The target is a bacterial protein containing a hemerythrin-like domain. Its site spans two helices and the loop joining them, with nonpolar side chains in the middle and charged ones around the edge. The binder is a 67-residue minibinder that presents two helices of its own. All structures and binding effects here are computed predictions rather than laboratory measurements.

Target sequence: MENKKEFDIISLIQNEHSTYLEKHDILKKIIFDLLDKDNPWEDVKEFLSFFNNVLLKHFEDETAVIKLLLDNKDMTNEEADIVNTVIQEHKTIVKCINKLNETGKIYTPLLREIKEDFIAEAHDLIDIITKHANTEDAKFFPLARKLLSKVELDEIRKTIEERRNS

Starting binder sequence: SSEEFDALMEEIQELIEILEDLQEEMREIAREGSNPELYRELQEIFEELREELEELVAEWRRIRRRN

In silico complex, binder last:
């Protein structure tokens, strides 16, 4: 007998938050170790790769959910505020990632202030993402489950799968 | 980002590469121990270029703070 997998794309997206939270201490250790490294470039690339290649793709998945909510659902002012907060937090996080990428391009142990800028920007980014993930877990994902039908959830799943396989 | 900001970034990156290459050359000369005059000349050039890098990075930081 075969167990059927439950069709819950919101749980899959939310599970990506648990994976990030498990990496949280690793990312902080990378930043801490940069203080003493003579050749920091591989650690800088590793740190940036997580945000550029993992986190931004996660935001694309959440954008598919946001779009469907905004296009197809009547929301109370409170519900719309939850969605608008997530949209604004995504914009802020993308700006922080772009700022960190700029600093990473000129990262050098030759100048202490660039090292300090990168470390501070990286800490700010980790803190903002942690707060954002908690907001989504507490408010956004429950709202999406409340408002979206099984057919709409399946549409989101197909959209995400097509994007990830292209 | 503006063309001026991108040009500044590229100039900074090029100067970092020059300084890192120069630092490696100086380490080689110091390890050999046979040419202290050349080491001292390279050290003076290194410090001049490092000061230029500091000025470029200070300008880079000022632009980012305004934005």
């Amino acid at each position: 007998m075969e167990n059927k997998k439950e069709f819950d794309i919101i749980s899959l997206i939310q599970n990506e938050h648990s994976t990030y939270l498990e990496k949280h201490d690793i990312l902080k250790k990378i930043i801490f170790d940069l203080l003493d490294k003579d050749n920091p470039w591989e650690d800088v690339k590793e740190f940036l790769s997580f945000f550029n290649n993992v986190l931004l793709k996660h935001f694309e998945d959440e954008t598919a959910v946001i779009k469907l909510l905004l296009d197809n659902k009547d929301m109370t002012n409170e519900e719309a505020d939850i969605v608008n907060t997530v949209i604004q937090e995504h914009k802020t996080i993308v700006k922080c990632i772009n700022k960190l990428n700029e600093t990473g391009k000129i990262y050098t142990p030759l100048l202490r202030e660039i090292k300090e800028d990168f470390i501070a920007e990286a800490h700010d980014l980790i803190d903002i993402i942690t707060k954002h993930a908690n907001t989504e877990d507490a408010k956004f994902f429950p709202l999406a489950r409340k408002l979206l039908s099984k057919v709409e959830l399946d549409e989101i799943r197909k959209t995400i799968e097509e994007r990830r396989n292209s | 980002s503006s063309e001026e900001f991108d040009a500044l970034m590229e100039e900074i990156q090029e100067l970092i590469e020059i300084l890192e290459d120069l630092q490696e050359e100086m380490r080689e000369i110091a390890r050999e121990g046979s040419n202290p005059e050349l080491y001292r000349e390279l050290q003076e050039i290194f410090e001049e270029l490092r000061e230029e890098l500091e000025e470029l990075v200070a300008e880079w930081r000022r632009i980012r703070r305004r934005n």

In the starting model, the binder's first helix runs past the target's K105, I106, T108 and L110, while its second meets L111, I114 and the acidic E102, D117 and E121. Each variant is made from the running best and compared with it, beginning with the starting design. Changes are always in the binder.

## Positions 12, 19 and 50

Do I to V at position 12, L to Y at 19 and R to L at 50 make this binder stickier to the target?

Result: No, it is predicted to be far less sticky. Beforehand, the binder's I12 rests against the target's I106, L19 meets L110, and R50 hydrogen-bonds to the L110 backbone. The variant cannot be placed reliably on the target. Valine shortens a nonpolar contact, tyrosine adds bulk and leucine cannot make the hydrogen bond, but we cannot tell which matters.

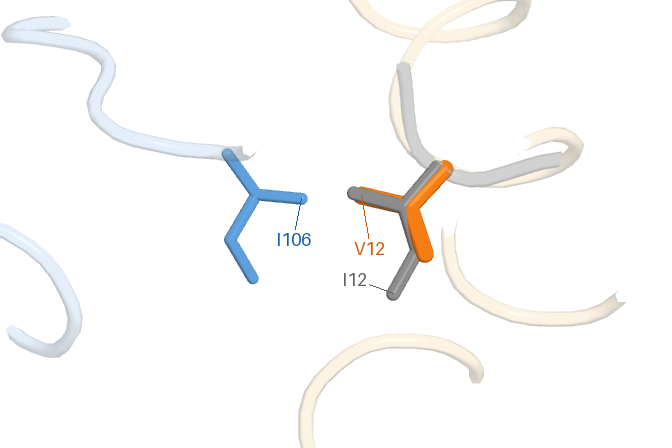
I to V at position 12 beside the target's I106, with the old side chain in gray, the new in orange and target residues in blue. The close-ups each come from a single predicted structure, whose polar contacts are dashed; some don't hold up in repeat predictions, and the text doesn't count them.

## Positions 20 and 53

Is the variant with E to L at position 20 and L to E at 53 a poorer binder than the running best?

Result: Yes, far poorer in the prediction, with no dependable bound arrangement. The binder's E20 only grazes the target's T108, P109 and L110, while L53 lies against L111. A charge beside that leucine could be costly, although the paired changes leave the cause open.

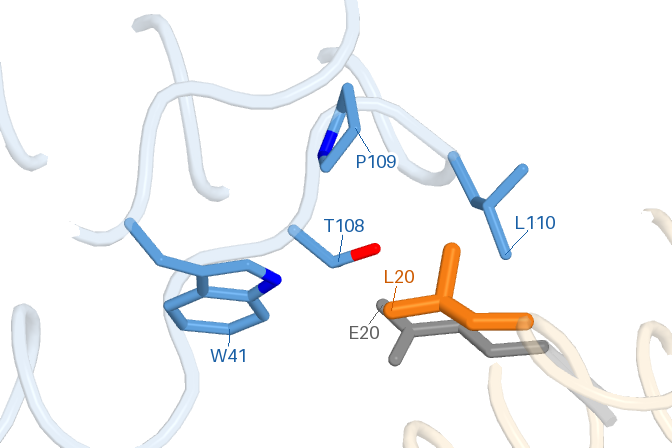
E to L at position 20, with the target's W41, T108, P109 and L110.

## Position 64

Does R to Y at position 64 disrupt the binder's association with the target?

Result: Yes, the predicted association is severely disrupted. The binder's R64 lies along the target's K99, hydrogen-bonds to its backbone and to T103, and forms salt bridges with E102 and E121. With tyrosine, no convincing complex emerges. A rigid, neutral ring presumably cannot replace a flexible, positive side chain that donates hydrogen bonds in several directions.

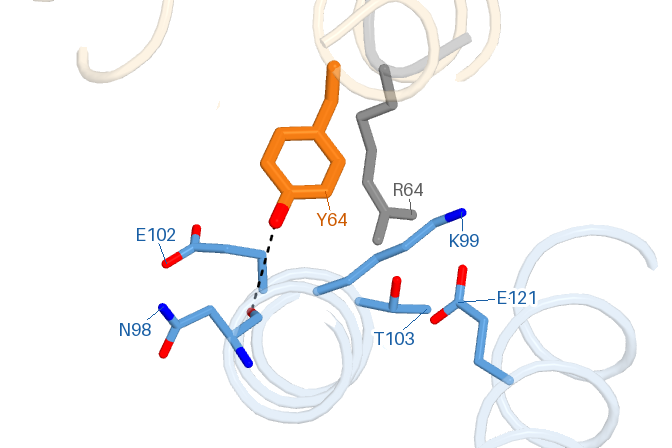
R to Y at position 64, with the target's N98, K99, E102, T103 and E121.

## Position 9

Is this binder improved by M to H at position 9?

Result: It appears not; predicted binding worsens. Methionine touches the target's E102, K105 and I106, whereas histidine misses I106. The binder's N67 gains a backbone hydrogen bond with the target's K95, but R64 now sits close to the like charge of K99. The ring may fit poorly here, though these shifts do not establish a cause.

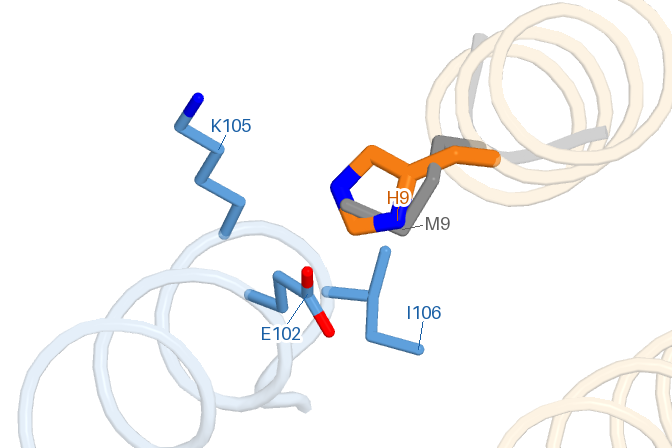
M to H at position 9, with the target's E102, K105 and I106.

## Positions 5 and 46

Do F to M at position 5 and F to K at 46 weaken or strengthen the binder's grip?

Result: They weaken the modelled grip. The binder's F5 leans on the target's E102 and F46 brushes L110, but neither replacement keeps a lasting contact. The binder's M9 also loses I106, and W60 loses E102. Either ring may help seat its neighbours.

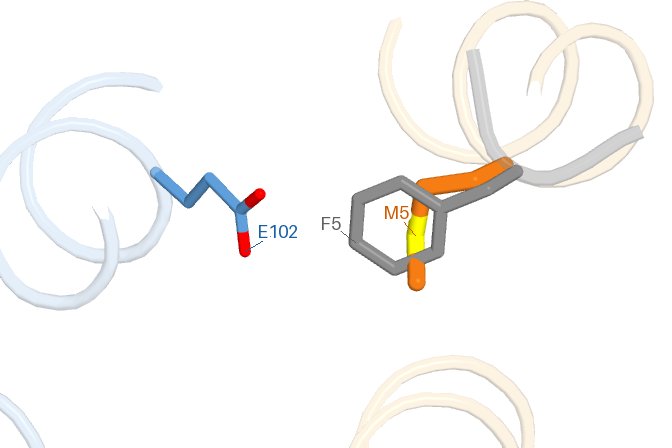
F to M at position 5, with the target's E102.

## Position 61

Does R to F at position 61 leave binding unchanged?

Result: No, predicted binding goes down. Phenylalanine lies against the target's E113, I114 and D117, but gives up arginine's salt bridge to D117. The binder's R64 picks up that partner, while W60 loses I114. This acidic edge seems better served by a positive charge than by an aromatic ring.

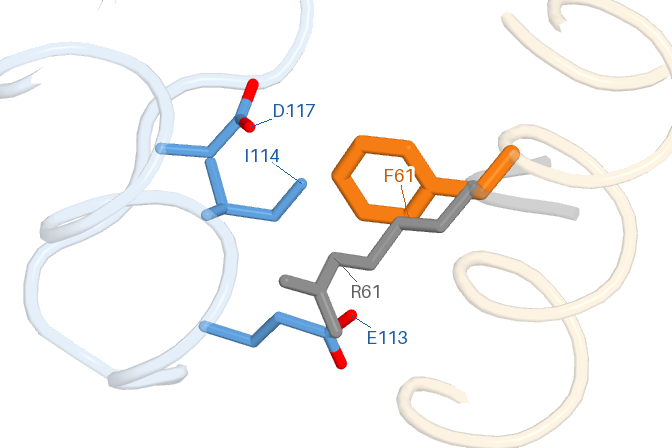
R to F at position 61, with the target's E113, I114 and D117.

## Positions 9 and 19

Do M to Q at position 9 and L to A at 19 make this binder stickier?

Result: Yes, it is predicted to be stickier, and this variant becomes the running best. Of methionine's target partners, glutamine keeps only K105, and alanine scarcely reaches L110. Elsewhere, the binder's E20 settles against L110 and R61 gains a salt bridge to E113, although R64 nears the positive K99. A smaller residue at 19 may let the helix settle differently, but neither change can take the credit alone.

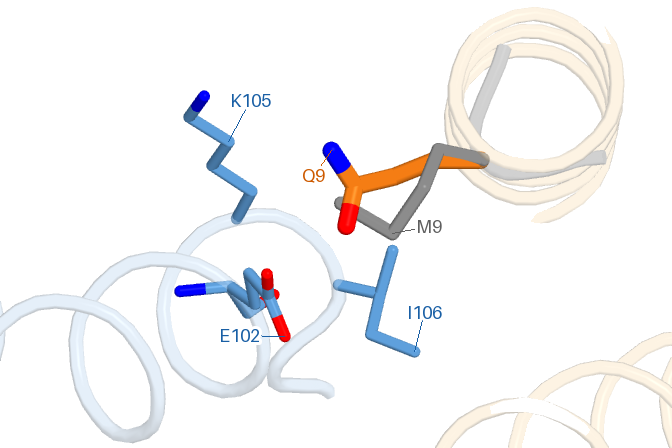
M to Q at position 9, with the target's E102, K105 and I106.

## Position 54

Is the variant with E to Q at position 54 a poorer binder than the running best?

Result: No, it is computed to be about equivalent, and the change is not kept. Glutamate only skims the target's L111 here, and glutamine skims L111 and E113. With so light a touch, the charge apparently matters little.

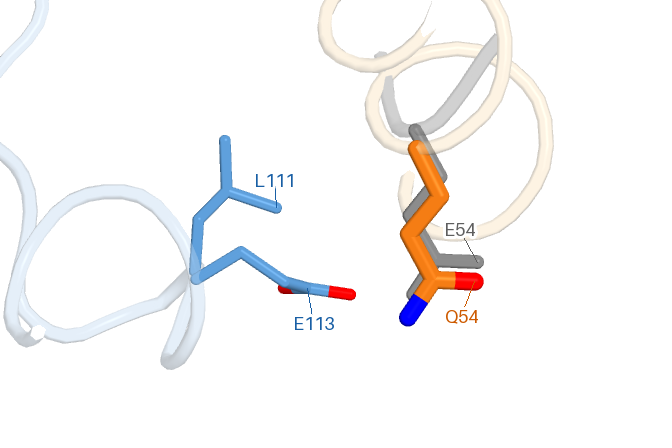
E to Q at position 54, with the target's L111 and E113.

## Positions 22, 51 and 64

Do L to I at position 22, E to V at 51 and R to L at 64 disrupt association?

Result: Yes, the predicted association suffers. Positions 22 and 51 stay clear of the target before and after. Leucine at 64 touches the target's K99 and E102 but cannot make arginine's salt bridges or hydrogen bonds. The binder's Q9 gains a hydrogen bond to E102 and R61 reaches I114, without making up the difference. Position 64 is the likeliest cause, though the other changes could affect the binder's fold.

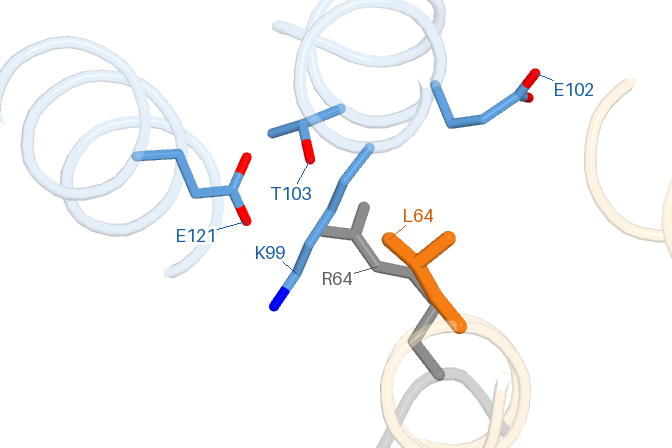
R to L at position 64, with the target's K99, E102, T103 and E121.

## Positions 46 and 64

Is this binder improved by F to M at position 46 and R to D at 64?

Result: It appears not; predicted binding worsens sharply, and the complex has no trustworthy arrangement. In the running best, the binder's F46 rests on the target's L110. Methionine removes that ring, while aspartate brings a negative charge where arginine pairs with the target's E102 and E121. Repulsion is plausible, but is not tested separately.

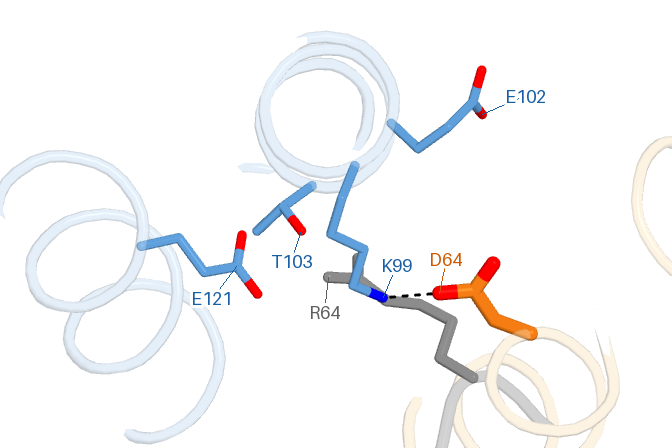
R to D at position 64, with the target's K99, E102, T103 and E121.

## Positions 9 and 46

Do Q to M at position 9 and F to W at 46 weaken or strengthen the grip?

Result: They weaken the predicted grip. Methionine recovers the target's E102 and I106 alongside K105, and the binder's R64 no longer crowds the charge of K99. Tryptophan, however, only brushes L110, where phenylalanine sits firmly. The larger ring may fit badly, or glutamine may be preferable at 9. Either way, restoring contacts does not guarantee a gain.

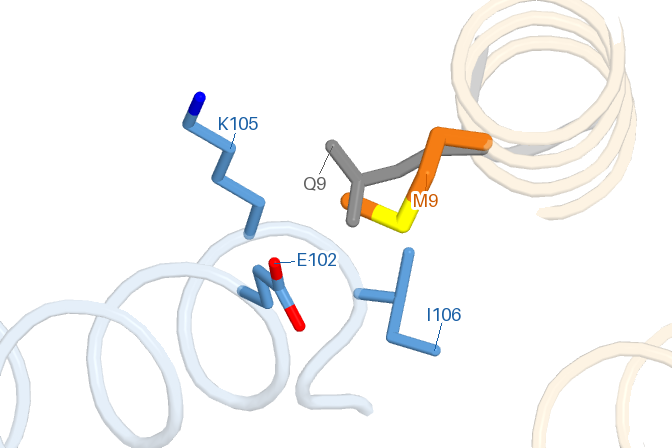
Q to M at position 9, with the target's E102, K105 and I106.

## Position 50

Does R to V at position 50 leave binding unchanged?

Result: Yes, essentially unchanged in the prediction, and the running best stands. The binder's R50 hydrogen-bonds to the target's L110 backbone in the starting design, but by now only grazes that residue. Valine loses touch altogether, apparently with little left to lose.

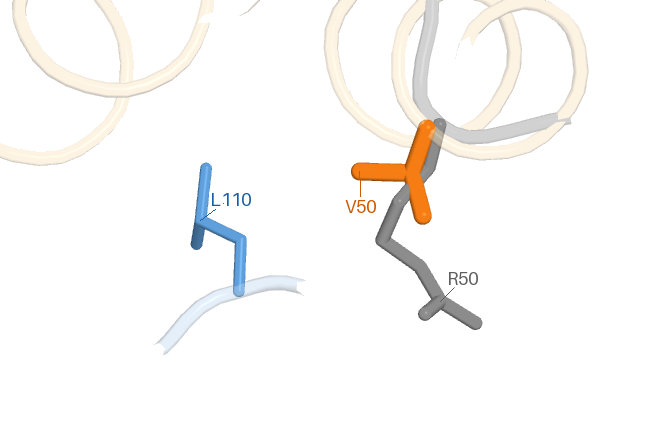
R to V at position 50, with the target's L110.

## Position 57

Does V to S at position 57 make this binder stickier?

Result: Yes, stickier in the model, and serine is carried forward. Like valine, it touches the target's L111 and I114. The binder's R61 now reaches I114 and R64 escapes the nearby charge of K99, while L53 loses L111. A polar residue is an unexpected choice beside nonpolar partners, but its smaller size may let the second helix seat more comfortably.

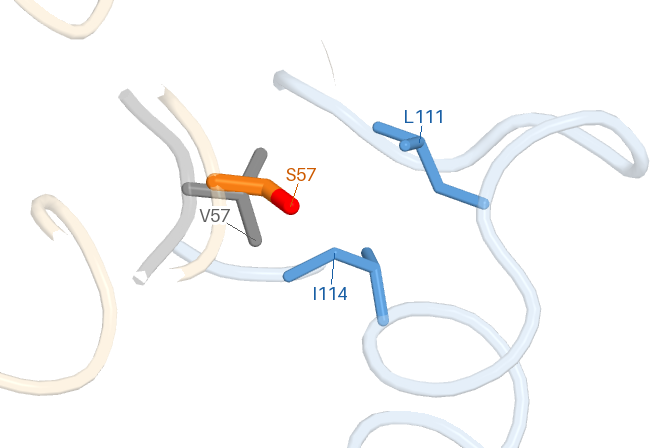
V to S at position 57, with the target's L111 and I114.

## Position 2

Is the variant with S to R at position 2 a poorer binder than the running best?

Result: No, the two are predicted to bind about equally, so serine stays. Serine makes no lasting contact, whereas arginine forms a salt bridge with the target's E102. An exposed ion pair at a flexible helix end may barely repay its cost in lost water and motion.

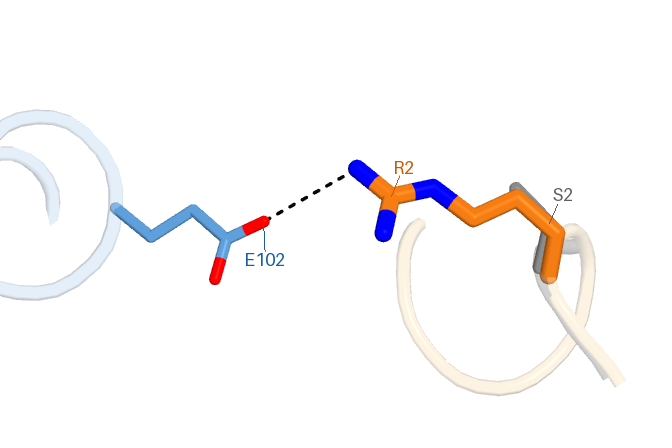
S to R at position 2, with the target's E102.

## Positions 10, 13 and 23

Do E to D at position 10, Q to R at 13 and Q to H at 23 disrupt association?

Result: No, association is predicted to be promoted, and all three join the running best. Aspartate forms a salt bridge with the target's K105, which glutamate does not. Arginine keeps glutamine's hydrogen bond to the K105 backbone, adds one to the Y107 backbone and lies against W41. Position 23 only skims L110 either way.

Elsewhere, the binder's Q9 reaches I106 and R27 pairs with the target's D38, while S57 loses L111. The broader polar network probably helps, though no single change is isolated.

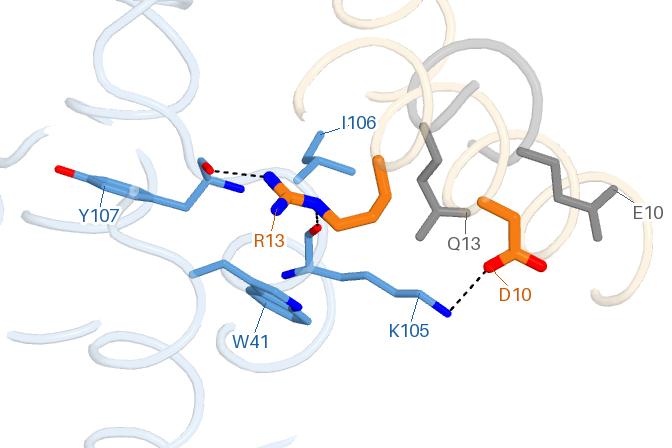
Q to R at position 13 and E to D at 10, with the target's W41, K105, I106 and Y107.

## Position 64

Is this binder improved by R to G at position 64?

Result: It appears not; predicted binding worsens greatly. Glycine gives up all of arginine's contacts with the target's K99, E102, T103 and E121, and may also loosen the helix. The binder's Q9 gains a hydrogen bond to E102, but R13 loses W41 and the K105 backbone. This suggests that R64 anchors more than its own corner.

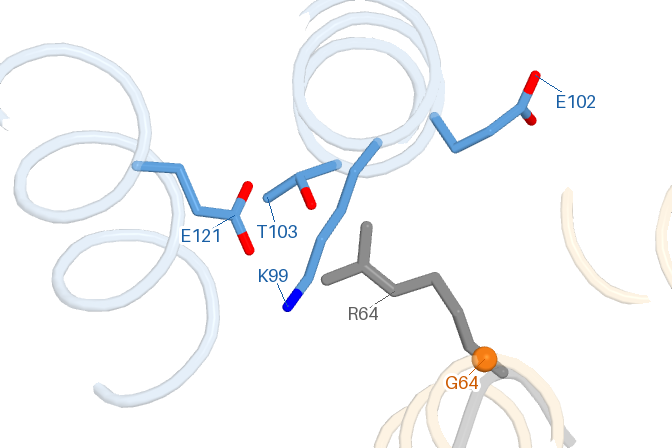
R to G at position 64, with the target's K99, E102, T103 and E121.

## Position 46

Does F to R at position 46 weaken or strengthen the grip?

Result: It weakens the computed grip. Arginine hardly reaches the target's L110, a nonpolar partner that probably suits phenylalanine better. The binder's H23, R50 and S57 gain contact with D38, L110 and L111 respectively, but Q9 loses I106, and the hydrogen bonds from R13 to Y107 and E20 to T108 disappear.

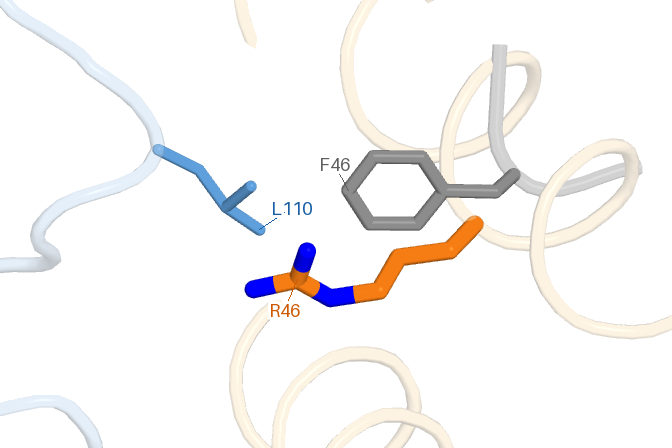
F to R at position 46, with the target's L110.

## What this target wants

The best design overall carries Q9, D10, R13, A19, H23 and S57. It is predicted to bind far better than the start, with a confidently modelled interface.

Final binder sequence: SSEEFDALQDEIRELIEIAEDLHEEMREIAREGSNPELYRELQEIFEELREELEELSAEWRRIRRRN

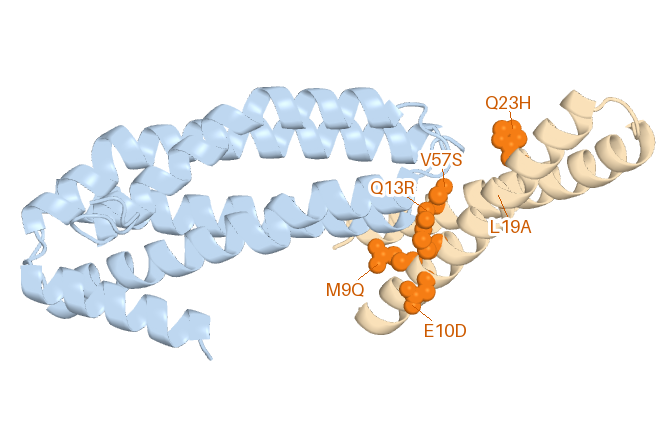
The whole final complex, with the target in pale blue, the binder in pale orange and side chains that differ from the start as orange spheres.

The predictions most clearly favor arginine at binder position 64, reaching the target's E102, E121, T103 and K99 backbone. They also favor arginine at 61, facing E113 and D117.

Between the charged edges, the favored design keeps nonpolar side chains: I12 and I16 against the target's I106, F46 against L110, L53 against L111, and W60 across E102, T103, I106 and I114. F5 rests beside E102. Of these, only F46 is tested alone, and I16 and W60 are never varied.

Small size is favored at 57, and possibly at 19. Along the first helix, the predictions favor a polar set, supported as a group: Q9 and D10 by the target's K105, R13 at W41 and the K105 and Y107 backbone, E20 at T108, and R27 at D38.

They argue against replacing either anchoring arginine, putting histidine at 9 or exchanging F46 for a charged residue, and tentatively against an acid at 53. The changes at 2, 50 and 54 offer little predicted gain, even when one adds a salt bridge.